The target was a glycosyltransferase from Lactobacillaceae, possibly a single domain of it.

Target sequence: MCVVLVTYNRLPCLKKVLQGIKAQNHQVAQIFIFDNDSSDGTNEYLKENGFQIITNSSELANVSNDQFGICFRSSENLGGAGGFANAIKMAKELESDYLWIMDDDVYPEPDCLEILLDKMEKKHVQAVIPSRNDENYQDLVCLNIDFADFRKFWTWWRKQPAKYPLDKDQYFVSDMPFEGPLLQTELVRKIGEPDQGFFLEYDDSDYAQRILKHSKIVYATNAILHRQLAKKTATNATKKKEPYSWRMYYTLRNNIIFDRRYGKNWAVRKVSPRLLLLQTLATSIRDGHLKQNAPLIFKAYSDGIHERMGKRVDPDY

Starting minibinder: MSIIESRIKFIIKEVANDEDGDEKSKKAIISGLKYLIKKGVDDFDYPEILDKYFKENPEYDEFLK

The predicted pose of the binder on its target:
């Protein structure tokens, strides 16, 4: 089995996730890292710790099957979606039967992988995801996504979550993050890599819908994957709402694309995007940000309904 | 007429003229959009408002399936 990791300028997090991978009760045979053009010493660290660094995907054919660590160093940051899409595109050509996909800011418990493998075998599925539950974070365990109701024009309104407390050791789910899914490599070869055109958000949820055409997805309640950078929510009742950021362009555009791809009826595919546009304009008027938000909203709507994907708004980190 | 009411009226015309929608779906959607105008148009919980409307007009239930 092969771990597929994406990393960018988070070397301390990368060190910790690598420690968790090496400490698994079920031995990991290989780690494939996609380095999204880090400048924090990640390349030097990986080289010093036995990783073979490649910069061209054609070099992958010359890497020994016995090589534990492989790092592809990208010449540019391709974003989250670009990183996972390219990492999975390369790693699916390796000889491992399973791909365990994660970002650099997670940390698996020692029994995480063995539980995922056991669920995959016992439930006869090609995709299993861990639990990210801890004292500071509660997973949305997405049992279903309602693609029939046009009134639910935000993707999170379509999600039908399991009720807490969770009382089963597994759930069949209709969504997954790229935080620890275990996939059969043959499935990944069959459906291909994630759509990097999303750029930010939805690449994982879109991929989950493509998986569901071939296999159920199992949420393994007792397979624990911690988030290293979990933030506690702070509420300030006097704080004014901010104008939309560049991230909201992708949230809105990709929400529309998701509805158009997977909507069960004409109303979800064609009417829901218009309701999303309407509500975002109305909210912008209420909050006093219409002048600032409107160009972003209309661009996201236009690009969404025409499926104009990729990086179309520059990030403002 | 507010910007939001004007936008809803434009959406009603687009729905009415859409080539792919069936007439039952169009009628149901247009009636719901007209109800939004009736309730006022500045900022609403549109899913809750539309859910209440369609519960009171159950002949449109097949549209939601």
């Amino acid at each position: 089995m092969c771990v597929v990791l994406v990393t960018y300028n988070r070397l301390p997090c990368l060190k910790k996730v690598l420690q968790g991978i090496k400490a698994q009760n079920h031995q990991v045979a290989q780690i494939f890292i996609f380095d999204n053009d880090s400048s924090d010493g990640t390349n030097e660290y990986l080289k010093e710790n036995g990783f073979q660094i490649i910069t061209n995907s054609s070099e992958l054919a010359n890497v020994s099957n016995d090589q534990f660590g492989i790092c592809f160093r990208s010449s540019e940051n391709l974003g989250g979606a670009g990183g996972f899409a390219n990492a999975i595109k390369m790693a699916k050509e390796l000889e491992s039967d399973y791909l365990w996909i994660m970002d650099d800011d997670v940390y698996p418990e020692p029994d995480c992988l063995e539980i995922l493998l056991d669920k995959m075998e016992k439930k006869h599925v090609q995709a299993v995801i861990p639990s990210r539950n801890d004292e500071n974070y509660q997973d949305l365990v997405c049992l279903n996504i309602d693609f029939a109701d046009f009134r639910k024009f935000w993707t999170w309104w379509r999600k039908q979550p399991a009720k807490y407390p969770l009382d089963k050791d597994q759930y069949f789910v209709s969504d997954m993050p790229f935080e620890g899914p275990l996939l059969q490599t043959e499935l990944v070869r069959k459906i291909g890599e994630p759509d990097q055109g999303f750029f930010l958000e939805y690449d994982d949820s879109d991929y989950a819908q493509r998986i569901l055409k071939h296999s159920k997805i199992v949420y393994a309640t007792n397979a624990i994957l911690h988030r290293q950078l979990a933030k506690k929510t702070a509420t300030n009742a006097t704080k004014k709402k901010e104008p939309y950021s560049w991230r909201m362009y992708y949230t809105l555009r990709n929400n529309i694309i998701f509805d158009r791809r997977y909507g069960k009826n004409w109303a979800v595919r064609k009417v829901s995007p218009r309701l999303l546009l309407l509500q975002t304009l109305a909210t912008s008027i209420r909050d006093g940000h219409l002048k600032q938000n409107a160009p972003l909203i209309f661009k996201a709507y236009s690009d969404g309904i025409h499926e104009r994907m990729g990086k179309r708004v520059d990030p403002d980190y | 007429m507010s910007i939001i009411e004007s936008r809803i009226k434009f959406i009603i015309k687009e729905v009415a003229n859409d080539e792919d929608g069936d007439e039952k779906s169009k009628k149901a959607i247009i009636s719901g959009l007209k109800y939004l105008i009736k309730k006022g148009v500045d900022d609403f919980d549109y899913p809750e408002i539309l859910d209440k409307y369609f519960k009171e007009n159950p002949e449109y239930d097949e549209f939601l399936k």

All structures and outcomes described here were predicted by computer, and none was measured in an experiment.

## Mutant 1: Ile8Thr/Glu14Gln

Against this target, Ile8Thr/Glu14Gln was predicted to be unfavorable. In the binder's first helix, Ile8 had rested against target Leu278, which the smaller threonine hardly reached. Glu14 had formed a salt bridge with target Arg274, whereas neutral glutamine kept the packing but offered a hydrogen bond instead. Either change could have been costly, and the starting design remained the incumbent.

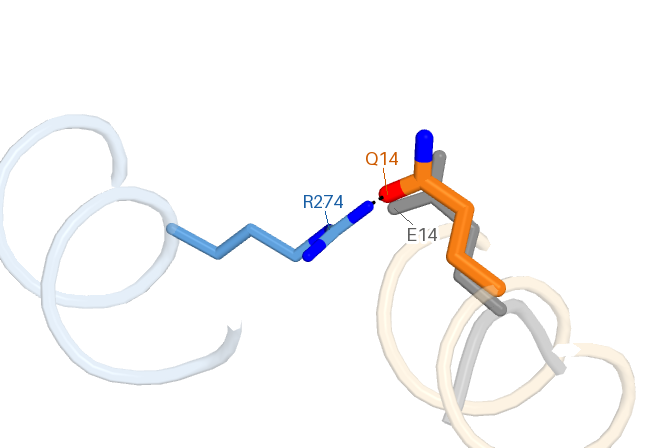
Glu14Gln beside target Arg274, with the old side chain in gray, the new one in orange and the target in blue. Each close-up shows one of several predicted models, with close polar atoms joined by dashes; some don't hold up in repeat predictions, and the text doesn't count them.

## Mutant 2: Glu14Gln/Ser25Ala

Where Glu14Gln/Ser25Ala was made, the binder's predicted affinity fell. Gln14 again traded the salt bridge with target Arg274 for a hydrogen bond, while Ala25, in the second helix, lay against target Trp266 as serine had. Some first-helix contacts also shifted. The lost charge pair, common to both mutants so far, was a plausible cause, and the incumbent stayed.

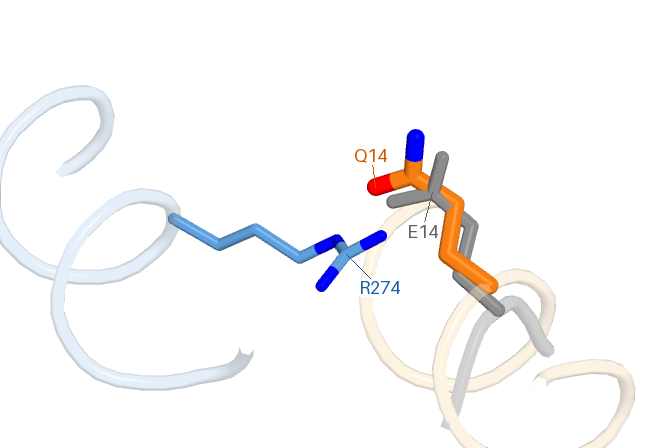
Glu14Gln next to target Arg274.

## Mutant 3: Ile4Phe/Ile11Val/Leu64Gly

Summed up briefly, the prediction for Ile4Phe/Ile11Val/Leu64Gly was much worse. Binder Ile4 had nestled among target Leu278, Leu281, Ala282 and Ile285, but phenylalanine kept only Leu278, suggesting that the ring fitted this patch poorly. Val11 still met target Arg274, while glycine in the fourth helix gave up Leu64's contact with target Phe150. Binder Ile8 also left target Leu278. None of the mutations was kept.

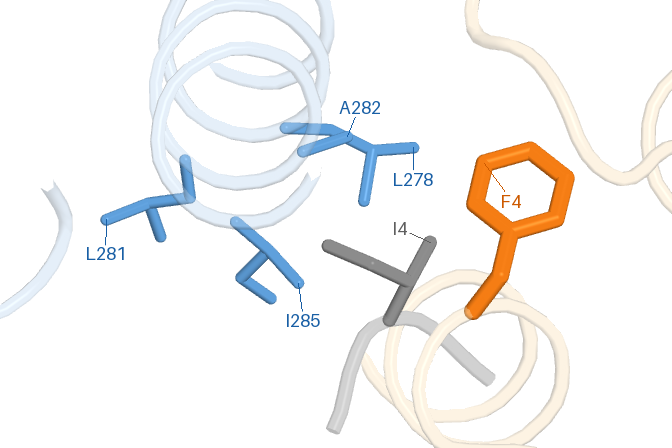
Ile4Phe with target Leu278, Leu281, Ala282 and Ile285.

## Mutant 4: Ile4Leu/Ser6Lys/Glu56Lys

With Ile4Leu/Ser6Lys/Glu56Lys, the target was expected to be held more tightly. Leu4 retained target Leu281, Ala282 and Ile285, though not Leu278. Binder positions 6 and 56 had no lasting contact with the target before or after, so the contacts did not explain the gain. All three mutations passed into the new incumbent.

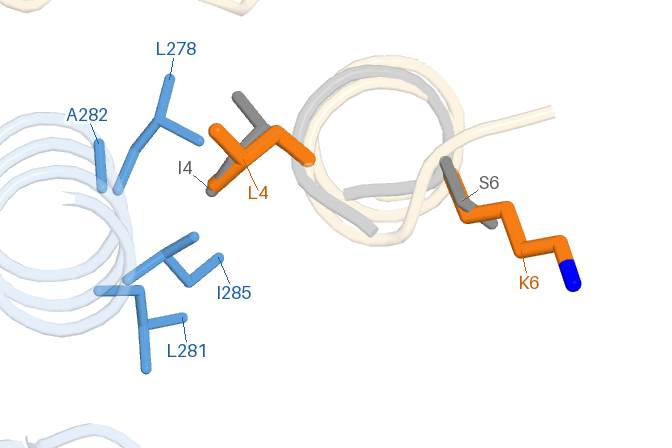
Ile4Leu and Ser6Lys, shown with target Leu278, Leu281, Ala282 and Ile285.

## Mutant 5: Ile11Leu/Ile29Leu

Ile11Leu/Ile29Leu was computed to be strongly unfavorable. Ile11 had leaned on target Arg274, and Ile29, in the second helix, on target Phe150, Trp266 and Val271. The mutant could not be placed reliably on the target, so its contacts were unknown. Leucine differs from isoleucine only in branching, which hinted that shape mattered at one or both sites. The incumbent stood.

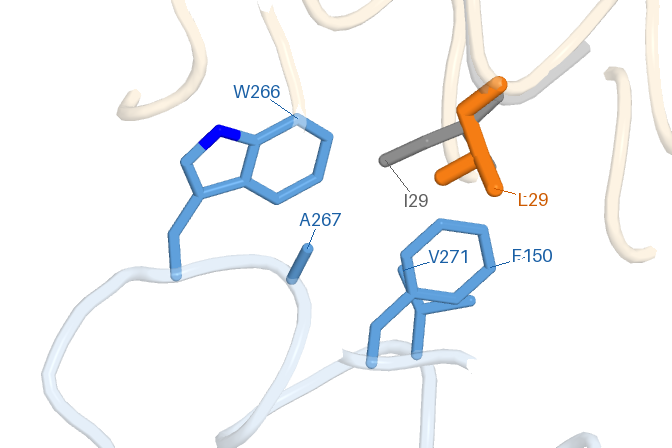
Ile29Leu with target Phe150, Trp266, Ala267 and Val271.

## Mutant 6: Ser25Lys/Pro47Leu/Asp61Arg

Where Ser25Lys/Pro47Leu/Asp61Arg was introduced, modelled affinity dropped sharply. Lys25 lost serine's contact with target Trp266 and only grazed Asn265. In the third helix, Leu47 kept proline's contact with target Trp157 but exchanged Phe153 for Arg151. Arg61 brought a positive charge near that same arginine, probably repelling it, and binder Asp20 lost its salt bridge to target Lys270. The mutant was discarded.

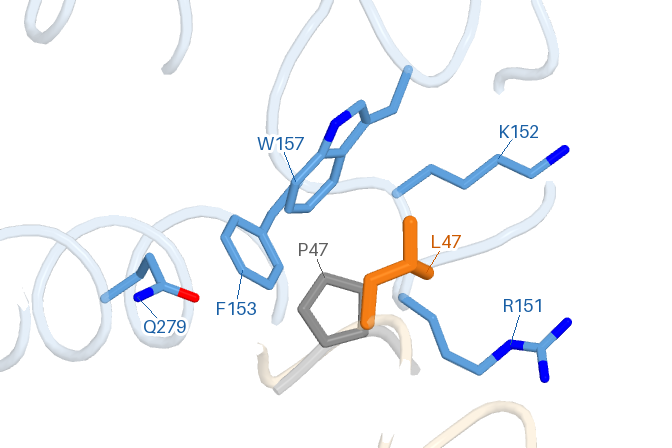
Pro47Leu among target Arg151, Lys152, Phe153, Trp157 and Gln279.

## Mutant 7: Arg7Leu/Ile29Val

In a word, the prediction for Arg7Leu/Ile29Val was better. Arg7 had touched target Leu278 and Phe298, and leucine kept only Leu278. Val29 held on to target Phe150 and Val271 but not Trp266. An uncharged side chain may have suited the nonpolar surface at Leu278, although the contacts alone did not account for the improvement. This mutant became the incumbent.

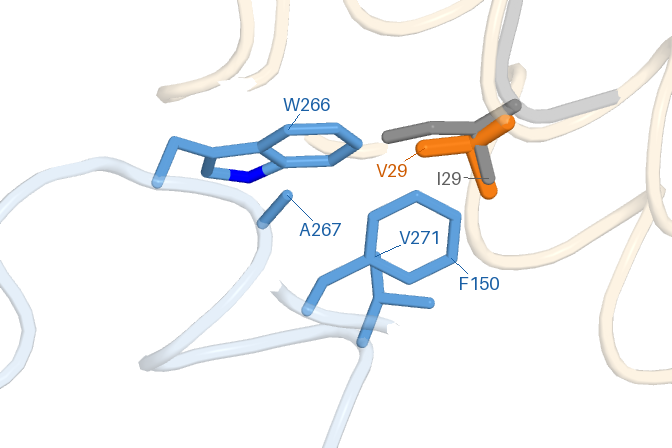
Ile29Val with target Phe150, Trp266, Ala267 and Val271.

## Mutant 8: Ser25Lys/Val29Leu/Asp45His

With Ser25Lys/Val29Leu/Asp45His, the target was predicted to be held far more weakly. Lys25 stayed against target Trp266, Leu29 kept target Phe150 but swapped Val271 for Trp266, and His45 lost aspartate's faint touch on target Gln279. Lys25 and Leu29 had now each appeared in two large setbacks, making both suspect, though neither was tested alone. The incumbent was unchanged.

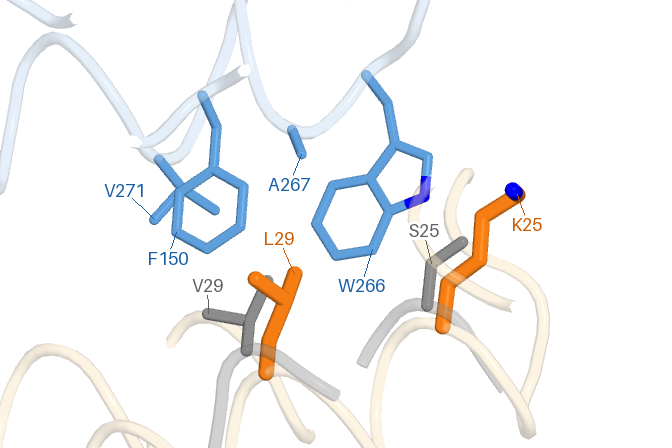
Val29Leu and Ser25Lys near target Phe150, Trp266, Ala267 and Val271.

## Mutant 9: Val15Leu/Asp18Glu/Asp20Asn

For predicted binding, Val15Leu/Asp18Glu/Asp20Asn was highly unfavorable. Leu15 added target Val271 and Arg274 to valine's contact with Trp266. In the following loop, however, both salt bridges to target Lys270 disappeared, along with Asp18's hydrogen bond to Trp266. Glutamate retains the charge but is longer, so the loop seemed to need the proper reach as well as acidity. The mutations were dropped.

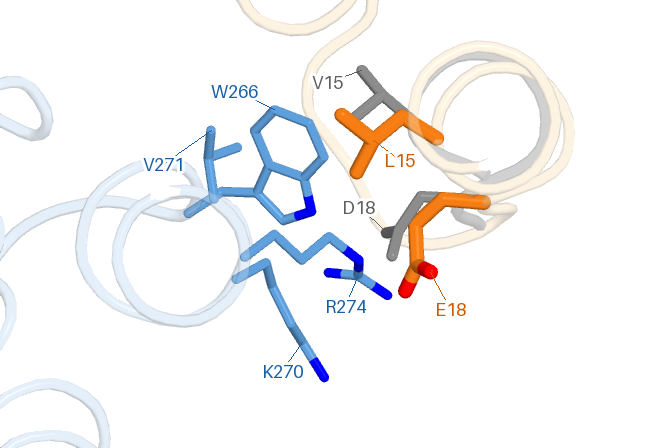
Val15Leu and Asp18Glu with target Trp266, Lys270, Val271 and Arg274.

## Mutant 10: Pro47Asp/Phe54Met

Where Pro47Asp/Phe54Met was made, computed affinity fell steeply. Pro47 had sat against target Phe153 and Trp157, and Phe54 against target Phe150 and Arg151. No dependable bound arrangement emerged for the mutant. Placing a charge against aromatic rings, or removing the binder's own ring, might have undermined the third helix's grip. The incumbent was retained.

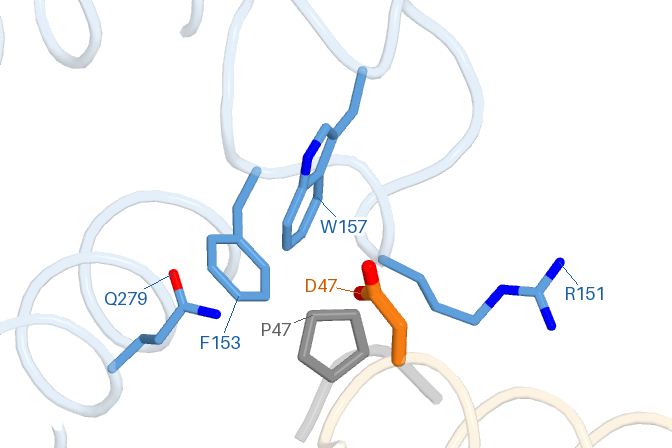
Pro47Asp with target Arg151, Phe153, Trp157 and Gln279.

## Mutant 11: Ile8Thr/Phe44Leu

The computed verdict on Ile8Thr/Phe44Leu, in one word, was better. Loop residue Leu44 preserved the backbone hydrogen bond to target Gln279 and the packing against Ala282 and Arg286, and added Thr283. Thr8 maintained contact with target Leu278 this time, and binder Pro47 gained target Arg151. Both mutations joined the incumbent. Ile8Thr had earlier been part of a losing pair, a reminder that a combination's result does not judge each member.

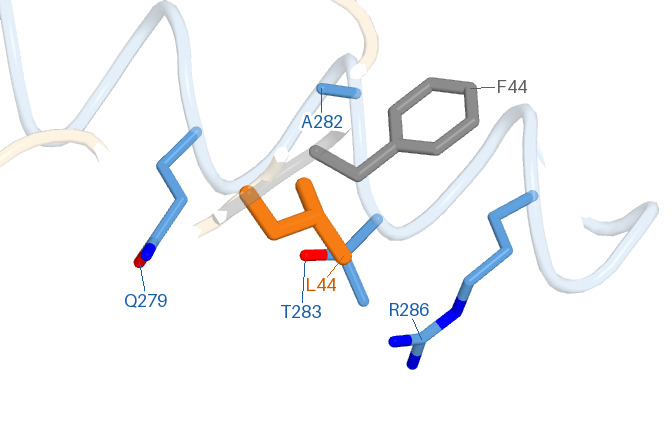
Phe44Leu beside target Gln279, Ala282, Thr283 and Arg286.

## Mutant 12: Lys34Glu/Tyr46Leu

With Lys34Glu/Tyr46Leu, a weaker hold on the target was expected. Position 34 made no persistent target contact in either form, and Leu46 met the same target residues as tyrosine: Phe153, Leu278 and Gln279. Elsewhere, binder Ile11 gained target Leu278 and Pro47 lost target Arg151. Leucine may have filled the space less fully, but the contacts gave no clear answer. The incumbent stayed.

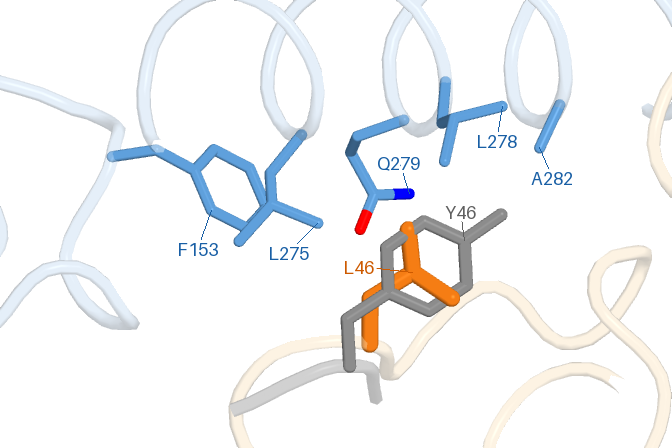
Tyr46Leu among target Phe153, Leu275, Leu278, Gln279 and Ala282.

## Mutant 13: Glu14Gln/Leu44Phe

Glu14Gln/Leu44Phe was modelled as unfavorable for this target. Gln14 once more replaced the salt bridge to target Arg274 with a hydrogen bond, and the restored Phe44 lacked leucine's contact with target Thr283. Binder Pro47 lost target Arg151, while Leu50 gained target Leu275. Either mutation could have contributed, and neither was kept.

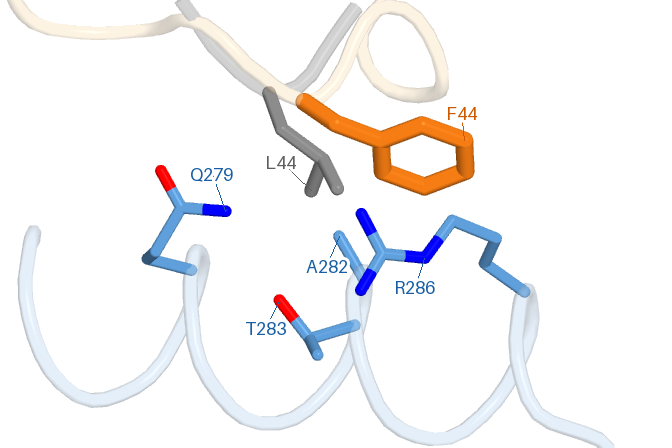
Leu44Phe with target Gln279, Ala282, Thr283 and Arg286.

## Mutant 14: Gly21Ala/Leu44Phe/Ile49Thr

Where Gly21Ala/Leu44Phe/Ile49Thr was made, predicted affinity plunged. Ala21 settled against target Trp266, which glycine had only brushed, but binder Lys26 lost its contact with that ring. Phe44 again missed target Thr283, and Pro47 again lost target Arg151. Position 49 had no stable target contact either way, so any effect there was presumably indirect. The incumbent remained.

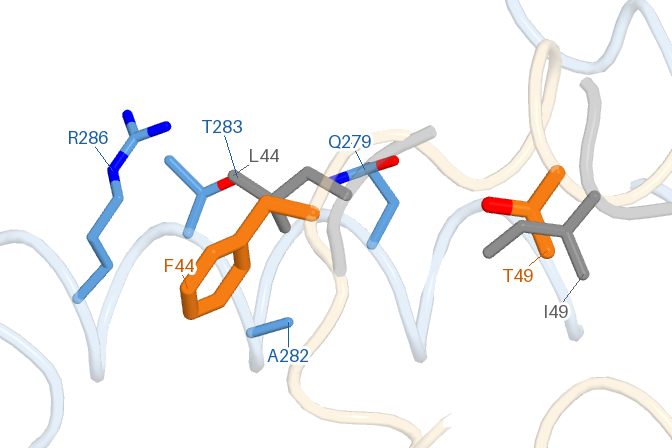
Leu44Phe and Ile49Thr, shown with target Gln279, Ala282, Thr283 and Arg286.

## The resulting design

The best design carried Ile4Leu/Ser6Lys/Arg7Leu/Ile8Thr/Ile29Val/Phe44Leu/Glu56Lys. It was predicted to be far better than the starting binder, with a confidently modelled interface.

Final sequence: MSILEKLTKFIIKEVANDEDGDEKSKKAVISGLKYLIKKGVDDLDYPEILDKYFKKNPEYDEFLK

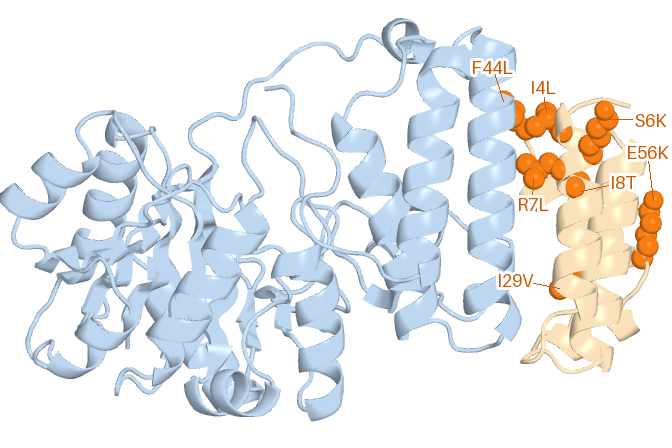
The whole final complex, with the target in pale blue, the binder in pale orange and the side chains that differ from the start as orange spheres.

## What the target wants from a binder

The predictions favored aliphatic side chains along the target helix bearing Leu278, Ala282 and Ile285: leucine at binder positions 4, 7 and 44, with threonine accepted at 8. Around target Trp266 they favored compact Val15, Ser25 and Val29, joined by Lys26. The target's aromatic patch of Phe150, Phe153 and Trp157 was covered by the rings and nonpolar surfaces of binder Tyr46, Pro47, Phe54 and Leu64.

The preferred designs also met the target's positive charges with acids: binder Glu14 with Arg274, Asp18 and Asp20 with Lys270, and Asp51 with Arg151. Binder Ile11 and Leu50 added packing against those two arginines.

Because mutations always came in groups, the warnings are inferences. The predictions argued against neutralizing positions 14 or 20, lengthening Asp18, placing phenylalanine at 4 or 44, using lysine at 25 or leucine at 29, replacing Tyr46 or Pro47, and putting a positive charge near target Arg151.